Interviewer: The target is the C-terminal domain-containing protein of the large ribosomal subunit protein bL9 family, from a Gammaproteobacteria bacterium: MNYLWQKPSVKARKISISIKANAQESGSLFGSVGNLDILEALHAEGAEFVTKSSIILPDGPIKEVGEFAVNVELHPEIVKSINVEVLPA

The starting binder is a nanobody: QVQLQESGGGLVQAGGSLRLSCAASGITGPVLAMAWYRQTPGKQRERIAIIKIDGSTEYVDSVKGRFTISRDDAKNTMYLQMNSLIPEDTAVYYCNLVLDDDDGFKHFWGRGTQVTVSS

Modelled complex:
């Protein structure tokens, strides 16, 4: 079976998640958004195949509101970049 | 196109066993996971068991120790062995398959198979 030649014509939507967190007016979070928070949001979007260890936060937990690209390693050869939007609660 | 065909459902007495099968065809890329869901009238579809690309499995508490998910990669078939069935297990059971895609992932669903457990 040749996976490389199969269609791009029907695609899942790109994964984008929103997480609400308690933030100061400066945009700094009182806490942080870590792997577990991202995992729970991904599972709510139908990505139950993702485990906590799949989520790569190279700079550690997110500590501010904004948009962040987060890598999800599903397999050593399958890494997805997802958009994580952190919003004030 | 991915197609999923469930089989093995039916009517069974409480305490009995059933083995559900899900044969997959038309797979066009890596399979990230396969799962069994069930749905009773008036409730949302519930994932009860999942087997992931790395072989790891997870179950909801209500089926742990009674149900076993497995797969035969050579046959592109997933199984659900259901033991010690109780009337509360009565539901439509759905096969789910998640494919890797360039931009994300895709869920595919079977048409479902009825399991009815009589007291």
């Amino acid at each position: 079976m040749n996976y490389l030649w199969q269609k791009p014509s029907v695609k899942a939507r790109k994964i984008s998640i929103s997480i609400k967190a308690n933030a100061q007016e400066s945009g700094s979070l009182f806490g942080s958004v870590g792997n577990l928070d991202i995992l729970e949001a991904l599972h709510a979007e139908g990505a139950e195949f993702v485990t906590k260890s799949s989520i790569i936060l190279p700079d550690g937990p997110i500590k501010e509101v904004g948009e962040f690209a987060v890598n999800v390693e599903l397999h050593p050869e399958i890494v997805k970049s997802i958009n994580v939007e952190v919003l004030p609660a | 196109q991915v197609q999923l065909q469930e089989s093995g459902g039916g009517l069974v007495q409480a305490g009995g066993s059933l083995r559900l099968s899900c044969a997959a065809s038309g797979i066009t890329g890596p399979v990230l996971a396969m799962a069994w869901y069930r749905q009773t009238p008036g409730k949302q579809r519930e994932r009860i068991a999942i087997i992931k690309i790395d072989g790891s499995t997870e179950y909801v508490d209500s089926v742990k120790g009674r149900f076993t998910i497995s797969r035969d990669d050579a046959k592109n078939t997933m199984y659900l062995q259901m033991n010690s069935l109780i009337p509360e297990d009565t539901a439509v059971y759905y096969c789910n398959l998640v494919l890797d895609d360039d931009d994300g992932f895709k869920h595919f669903w079977g048409r479902g198979t009825q399991v009815t457990v009589s007291s």

Where do they meet?

Designer: All structures and outcomes here are computed, not measured. Numbering is sequential along each chain, not an antibody scheme. The nanobody covers the target's loops around Ala12 and Phe49, plus strand residues from Leu74 to Lys80. Each design is compared with the template, the best one so far.

Interviewer: Good or bad for binding: Phe105Leu in CDR3?

Designer: Bad, as predicted. Phe105 rests against the target's Ile15, Gly46, Ala47 and Phe49, whereas the leucine version finds no reliable binding position. Leucine is also hydrophobic, but probably fills this patch less well than a ring.

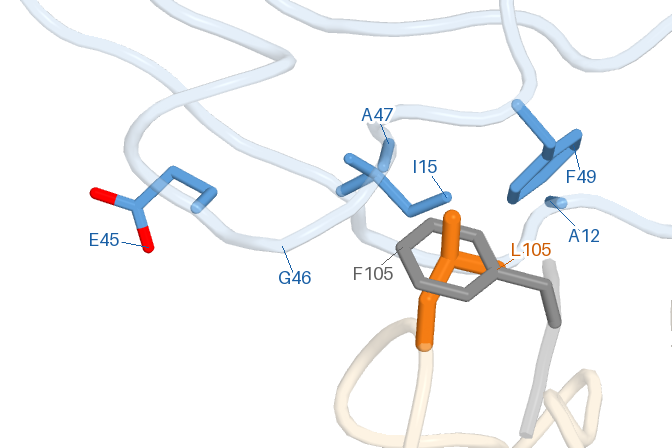
Phe105Leu near the target's Ile15 and Phe49, with the old side chain gray, the new one orange and target residues blue. Each close-up shows one of several predicted models, with close polar atoms joined by dashes; the text counts only contacts that most of the models share.

Interviewer: Could you say whether Asp103Glu, also in CDR3, is favourable?

Designer: No, it is predicted to be unfavourable. Asp103 lies against the target's Lys14, and with glutamate the complex becomes uncertain. The charge is unchanged, so the extra length may be the problem.

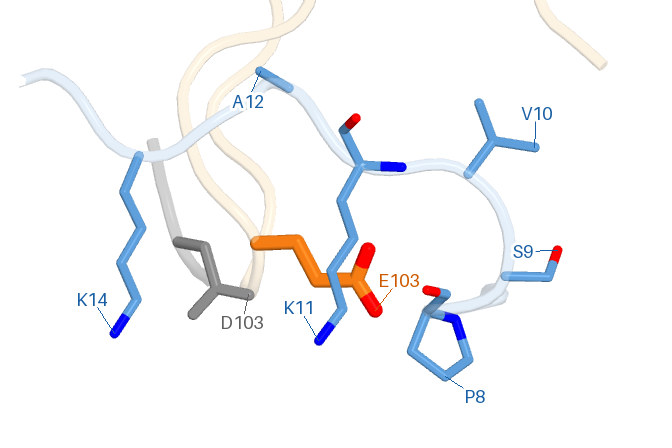
Asp103Glu laid onto the template's pose, near the target's Ala12 and Lys14.

Interviewer: Does Asp100Arg improve or worsen binding?

Designer: It worsens predicted binding. Asp100 in CDR3 forms a salt bridge with the target's Lys80. Arginine would put one positive charge beside another, which may explain why no dependable pose emerges.

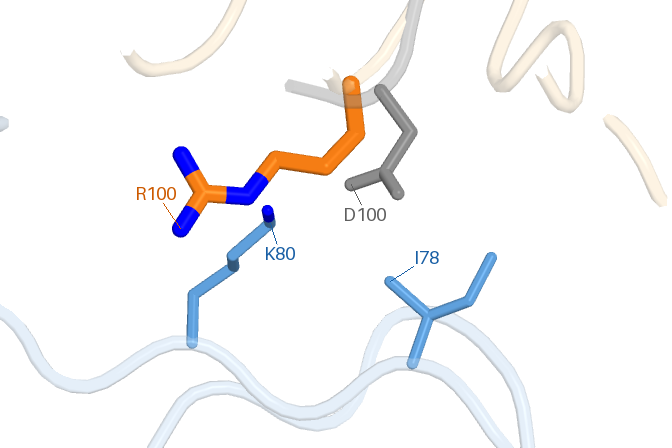
Asp100Arg laid onto the template's pose, beside the target's Ile78 and Lys80.

Interviewer: Would Val98Tyr/Phe105Trp/Lys106Met, all in CDR3, make a stronger or weaker binder?

Designer: Stronger, by prediction, and it becomes the template. Tyr98 keeps valine's contact with the target's Phe49. Trp105 covers phenylalanine's patch and adds a backbone hydrogen bond to the target's Ala12, while position 106 moves from Ala12 to Lys11. As the pose shifts, the binder's His107 trades its hydrogen bond to the target's Gly46 for one to Val10. This design alone cannot apportion the credit.

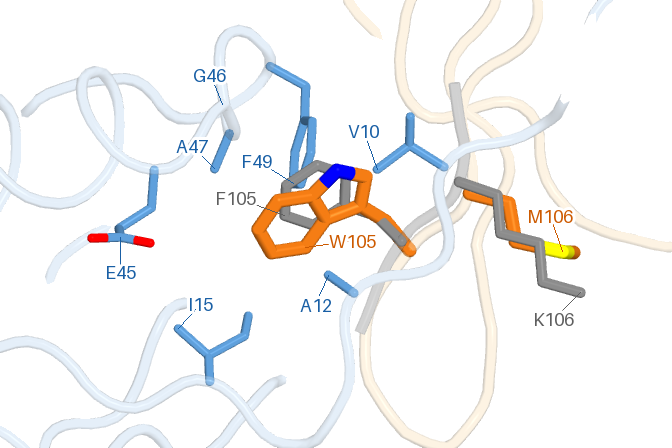
Phe105Trp/Lys106Met near the target's Val10, Ala12 and Phe49, with the old binder laid onto the new pose.

Interviewer: True or false: the reversal Met106Lys would cost some binding.

Designer: True, with a large predicted loss. Met106 touches the target's Lys11, and restoring lysine leaves no convincing complex. So methionine matters in this template, perhaps because an uncharged chain sits more comfortably beside that positive loop.

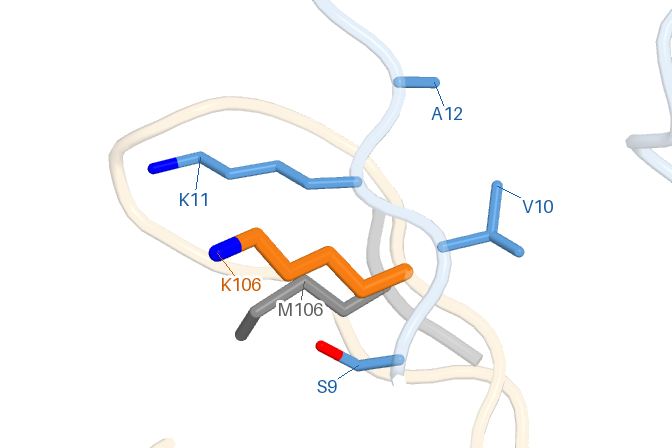
Met106Lys laid onto the template's pose, near the target's Val10 and Lys11.

Interviewer: Label Asp100Tyr as gain, loss or neutral.

Designer: A predicted loss. The ring reaches the target's Leu74 and Ile78, but the salt bridge to Lys80 goes. The pose shifts, and the binder's Asp101 and Asp103 lose backbone hydrogen bonds. The added packing apparently cannot repay those polar links.

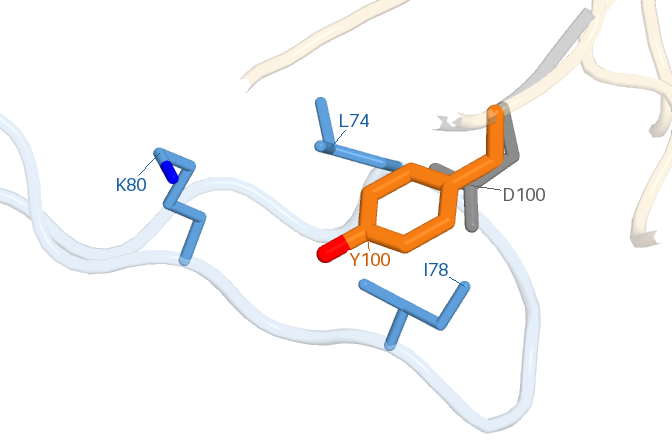
Asp100Tyr beside the target's Leu74, Ile78 and Lys80.

Interviewer: Is Ile50Glu in CDR2 good or bad?

Designer: Very bad for predicted binding. Ile50 leans on the target's Glu48, and the glutamate version cannot be placed with confidence. Repulsion between the two acids is a likely cause.

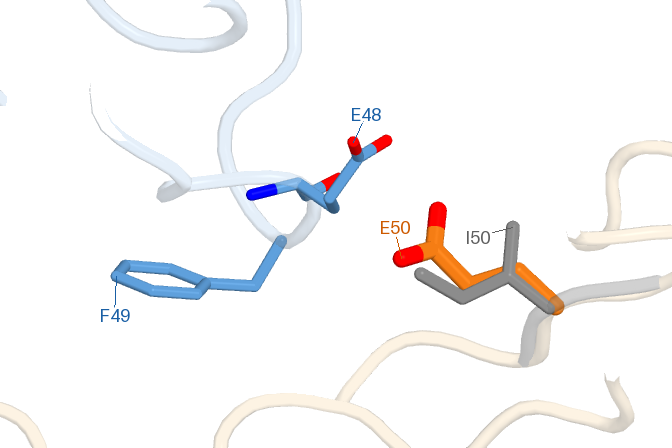
Ile50Glu laid onto the template's pose, beside the target's Glu48 and Phe49.

Interviewer: Is Asp102Asn in CDR3 a favourable change?

Designer: It is predicted to be neutral, so the template stays. Asp102 only grazes the target's Lys80. Asn102 makes a backbone hydrogen bond to it, but the binder's Asp103 and His107 lose theirs to the target. This charge seems dispensable.

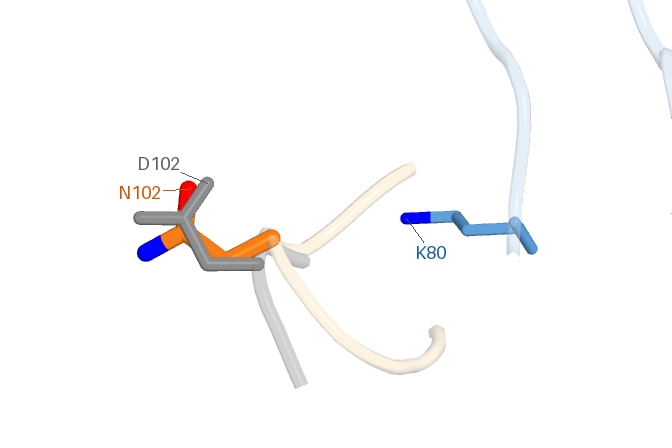
Asp102Asn beside the target's Lys80.

Interviewer: Can you tell me whether His107Thr in CDR3 improves or worsens binding?

Designer: It improves predicted binding and is carried forward. His107 touches the target's Val10 and bonds to it backbone to backbone, whereas threonine just brushes Pro8, Ser9 and Val10. The contacts don't explain the gain.

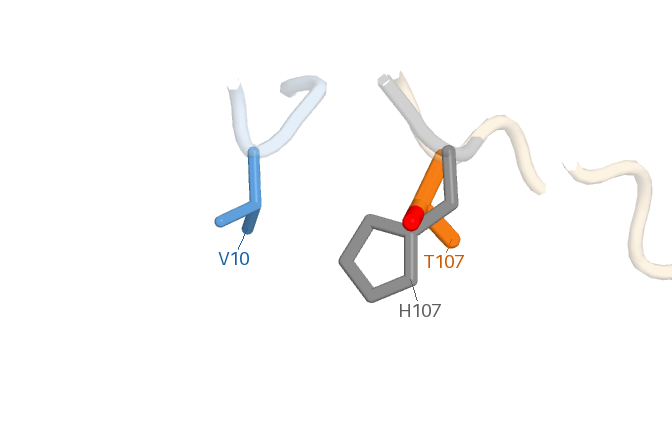
His107Thr beside the target's Val10.

Interviewer: With Leu32Met/Asp102Arg/Thr107Ile, would you expect a stronger or weaker binder?

Designer: Much weaker, by prediction, with no trustworthy pose. Leu32 in CDR1 nestles among the target's Phe49, Leu74 and Ile78, while the other two positions hardly make contact. Methionine might fit less snugly, or arginine might repel the target's Lys80, but the effects cannot be separated.

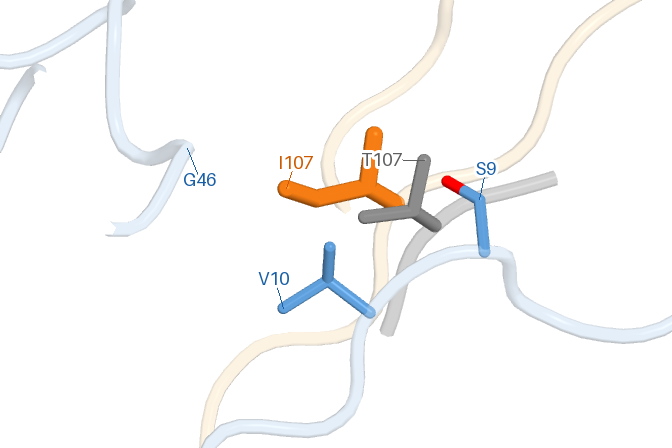
Thr107Ile, one of the three replacements, near the target's Ser9, Val10 and Gly46.

Interviewer: True or false: Ala33Arg/Asp100Thr would cost binding.

Designer: True, and the predicted cost is large. Ala33 in CDR1 sits against the target's Phe49, and Asp100 pairs with its Lys80. No settled complex remains. Crowding by arginine, loss of the salt bridge, or both could be responsible.

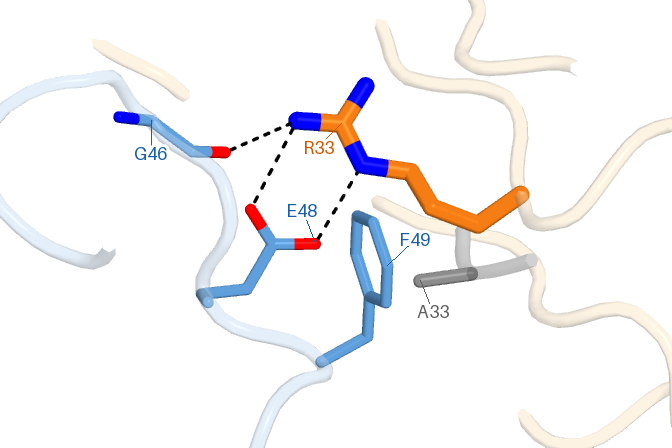
Ala33Arg, one of the two replacements, near the target's Glu48 and Phe49.

Interviewer: Gain, loss or neutral for Asp100Val alone?

Designer: A large predicted loss. Valine cannot pair with the target's Lys80, and the binding position becomes uncertain. Alongside the arginine and tyrosine results, this suggests that aspartate's salt bridge anchors the loop.

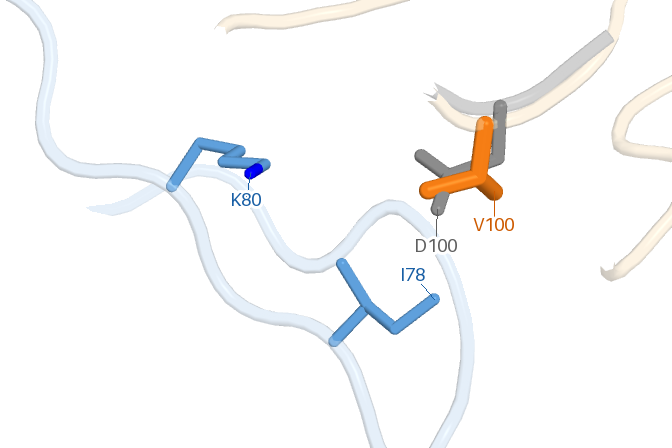
Asp100Val beside the target's Ile78 and Lys80.

Interviewer: Good or bad: Ile53Tyr/Gly104Tyr/Trp105Glu?

Designer: Predicted to be very bad, without a credible pose. In the template, Ile53 in CDR2 touches the target's His75, Gly104 in CDR3 bonds through its backbone to Lys80, and Trp105 covers the patch around Ile15 and Phe49. A charge on that largely nonpolar patch is a plausible culprit, though either tyrosine could also crowd the interface.

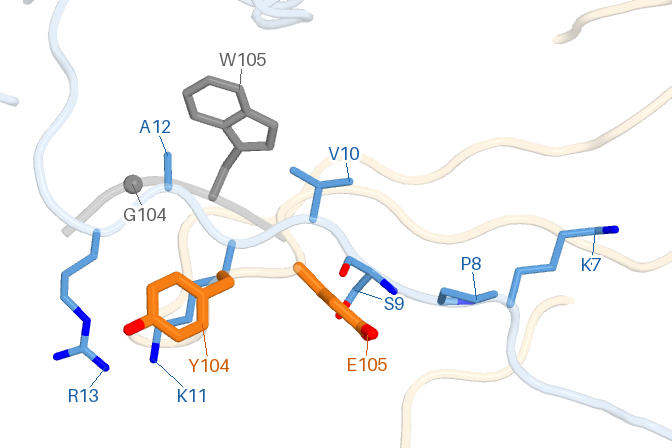
Gly104Tyr/Trp105Glu laid onto the template's pose, near the target's stretch from Lys7 to Arg13.

Interviewer: Would Tyr98Asn be favourable?

Designer: No, unfavourable in the prediction. Tyr98 spans the target's Glu48 and Phe49, but asparagine reaches only Phe49. The pose shifts, and the binder's Ile50 also leaves Glu48. The larger ring probably helps seat the nanobody on this loop.

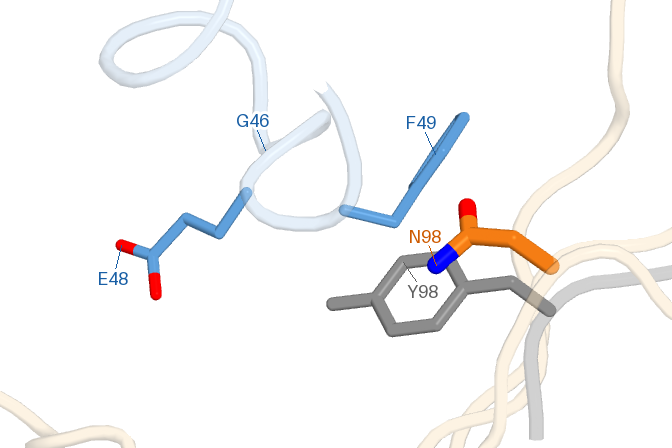
Tyr98Asn near the target's Gly46, Glu48 and Phe49.

Interviewer: Does Ala33Ile improve or worsen things?

Designer: It greatly worsens predicted binding. Alanine's contact with the target's Phe49 gives way to an uncertain complex. Since isoleucine is nonpolar too, lack of room is the likely reason, which would also fit the earlier arginine design.

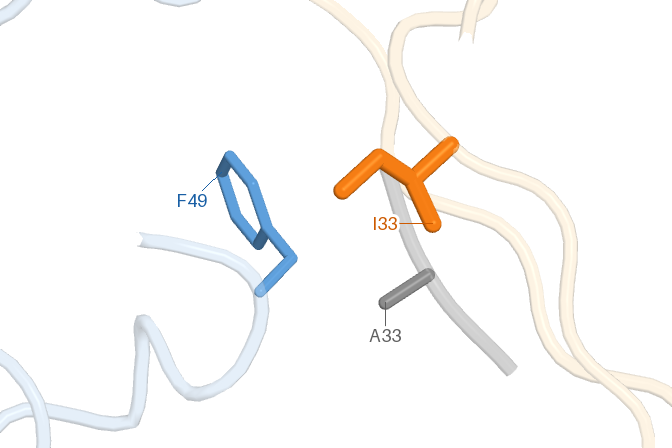
Ala33Ile beside the target's Phe49.

Interviewer: Stronger or weaker with Trp105Tyr/Thr107Asp?

Designer: Stronger, as modelled, and this is the new template. Tyr105 retains the target's Ile15, Ala47 and Phe49, and hydrogen-bonds to the backbones of Arg13 and Gly46. Where threonine made only glancing contact, Asp107 forms a salt bridge with the target's Arg13. The pose shifts, bringing the binder's Met106 and Phe108 onto the target's Val10. Either replacement, or both, may supply the gain.

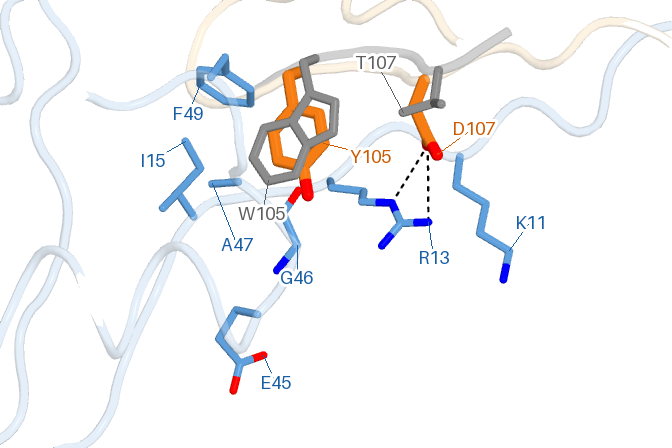
Trp105Tyr/Thr107Asp near the target's Arg13, Ile15, Gly46 and Phe49.

Interviewer: True or false: Gly29Phe in CDR1 would cost binding.

Designer: True, some predicted binding is lost. Neither residue makes lasting contact with the target. Elsewhere, the binder's Tyr98 leaves the target's Glu48 while framework Tyr37 gains a hydrogen bond to it. The contacts offer no clear explanation, though glycine may help shape CDR1.

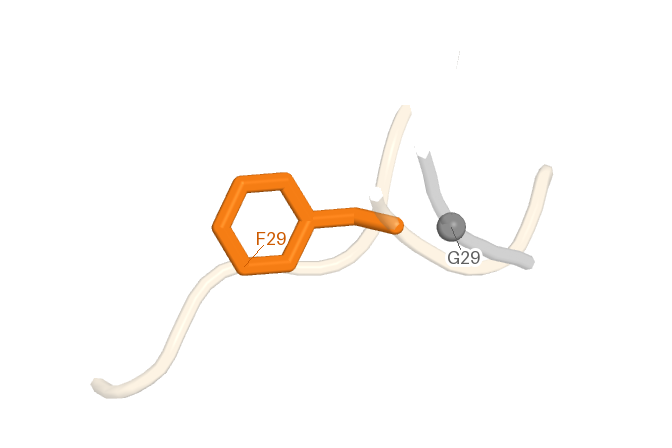
Gly29Phe, with no target residue close enough to be drawn.

Interviewer: How would you label Tyr98Phe/Asp100Glu/Gly104Ser: gain, loss or neutral?

Designer: A large predicted loss. Phe98 still touches the target's Glu48 and Phe49, and Glu100 still pairs with Lys80. Position 104 swaps its backbone bond to the target's Lys80 for contact with Ala12 and Arg13, and the binder's Leu32 leaves the target's Ile78. No single replacement can be blamed, but keeping the salt bridge is evidently not enough.

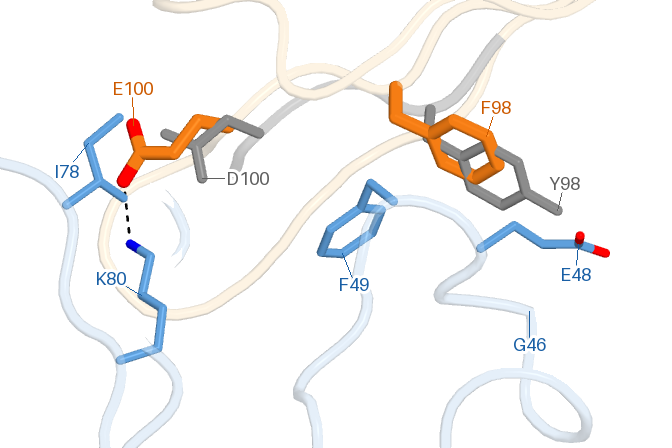
Tyr98Phe/Asp100Glu, two of the three replacements, near the target's Glu48, Phe49 and Lys80.

Interviewer: Good or bad for binding: Lys52Arg in CDR2?

Designer: Good, by prediction, and it is kept. Lysine touches the target's Phe49 and hydrogen-bonds to the backbone of Val50. Arginine bonds to the backbone of Glu48 instead and lies across both Phe49 and Thr51. Its broad, flat tip probably suits this loop better.

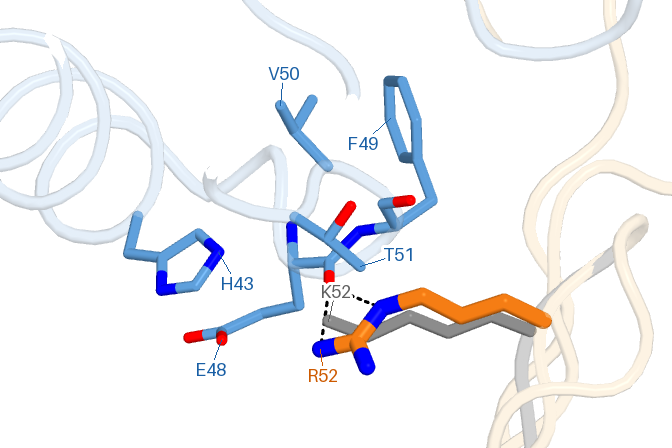
Lys52Arg near the target's Glu48, Phe49, Val50 and Thr51.

Interviewer: Which design is best overall?

Designer: That last one, carrying Lys52Arg/Val98Tyr/Phe105Tyr/Lys106Met/His107Asp relative to the start. Its modelled interface is confident, and its predicted binding is far better than the original's.

Its sequence is: QVQLQESGGGLVQAGGSLRLSCAASGITGPVLAMAWYRQTPGKQRERIAIIRIDGSTEYVDSVKGRFTISRDDAKNTMYLQMNSLIPEDTAVYYCNLYLDDDDGYMDFWGRGTQVTVSS

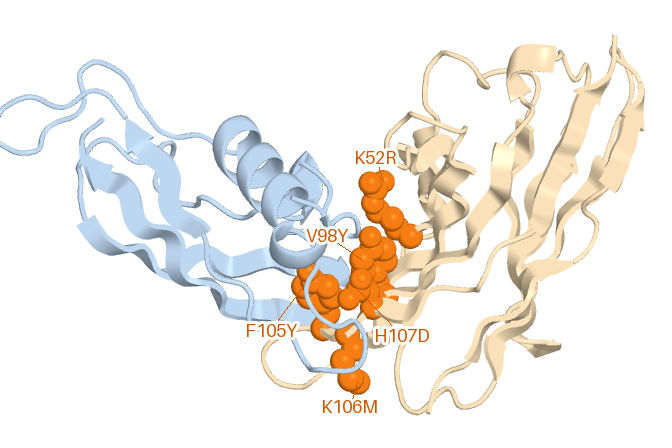
The whole final complex, with the target pale blue, the binder pale orange and side chains that differ from the start as orange spheres.

Interviewer: What does this target want from a binder?

Designer: The predictions favour close packing around the target's Phe49, using the binder's Leu32, a small Ala33, Arg52 and aromatic rings at 98 and 105, both tyrosine in the best design. On either side, they favour aspartates facing the target's positive charges: Asp100 with Lys80 and, less firmly established, Asp107 with Arg13. Binder backbone bonds from positions 101, 102 and 104 also hold the target's Lys80, while an uncharged Met106 lies against its Val10 and Ala12.

They argue against bulk at binder positions 29 and 33, an acid at 50 facing the target's Glu48, lysine at 106, and giving up Asp100. Even mild replacements, such as leucine for the ring at 105 or glutamate for Asp103, can cost predicted binding.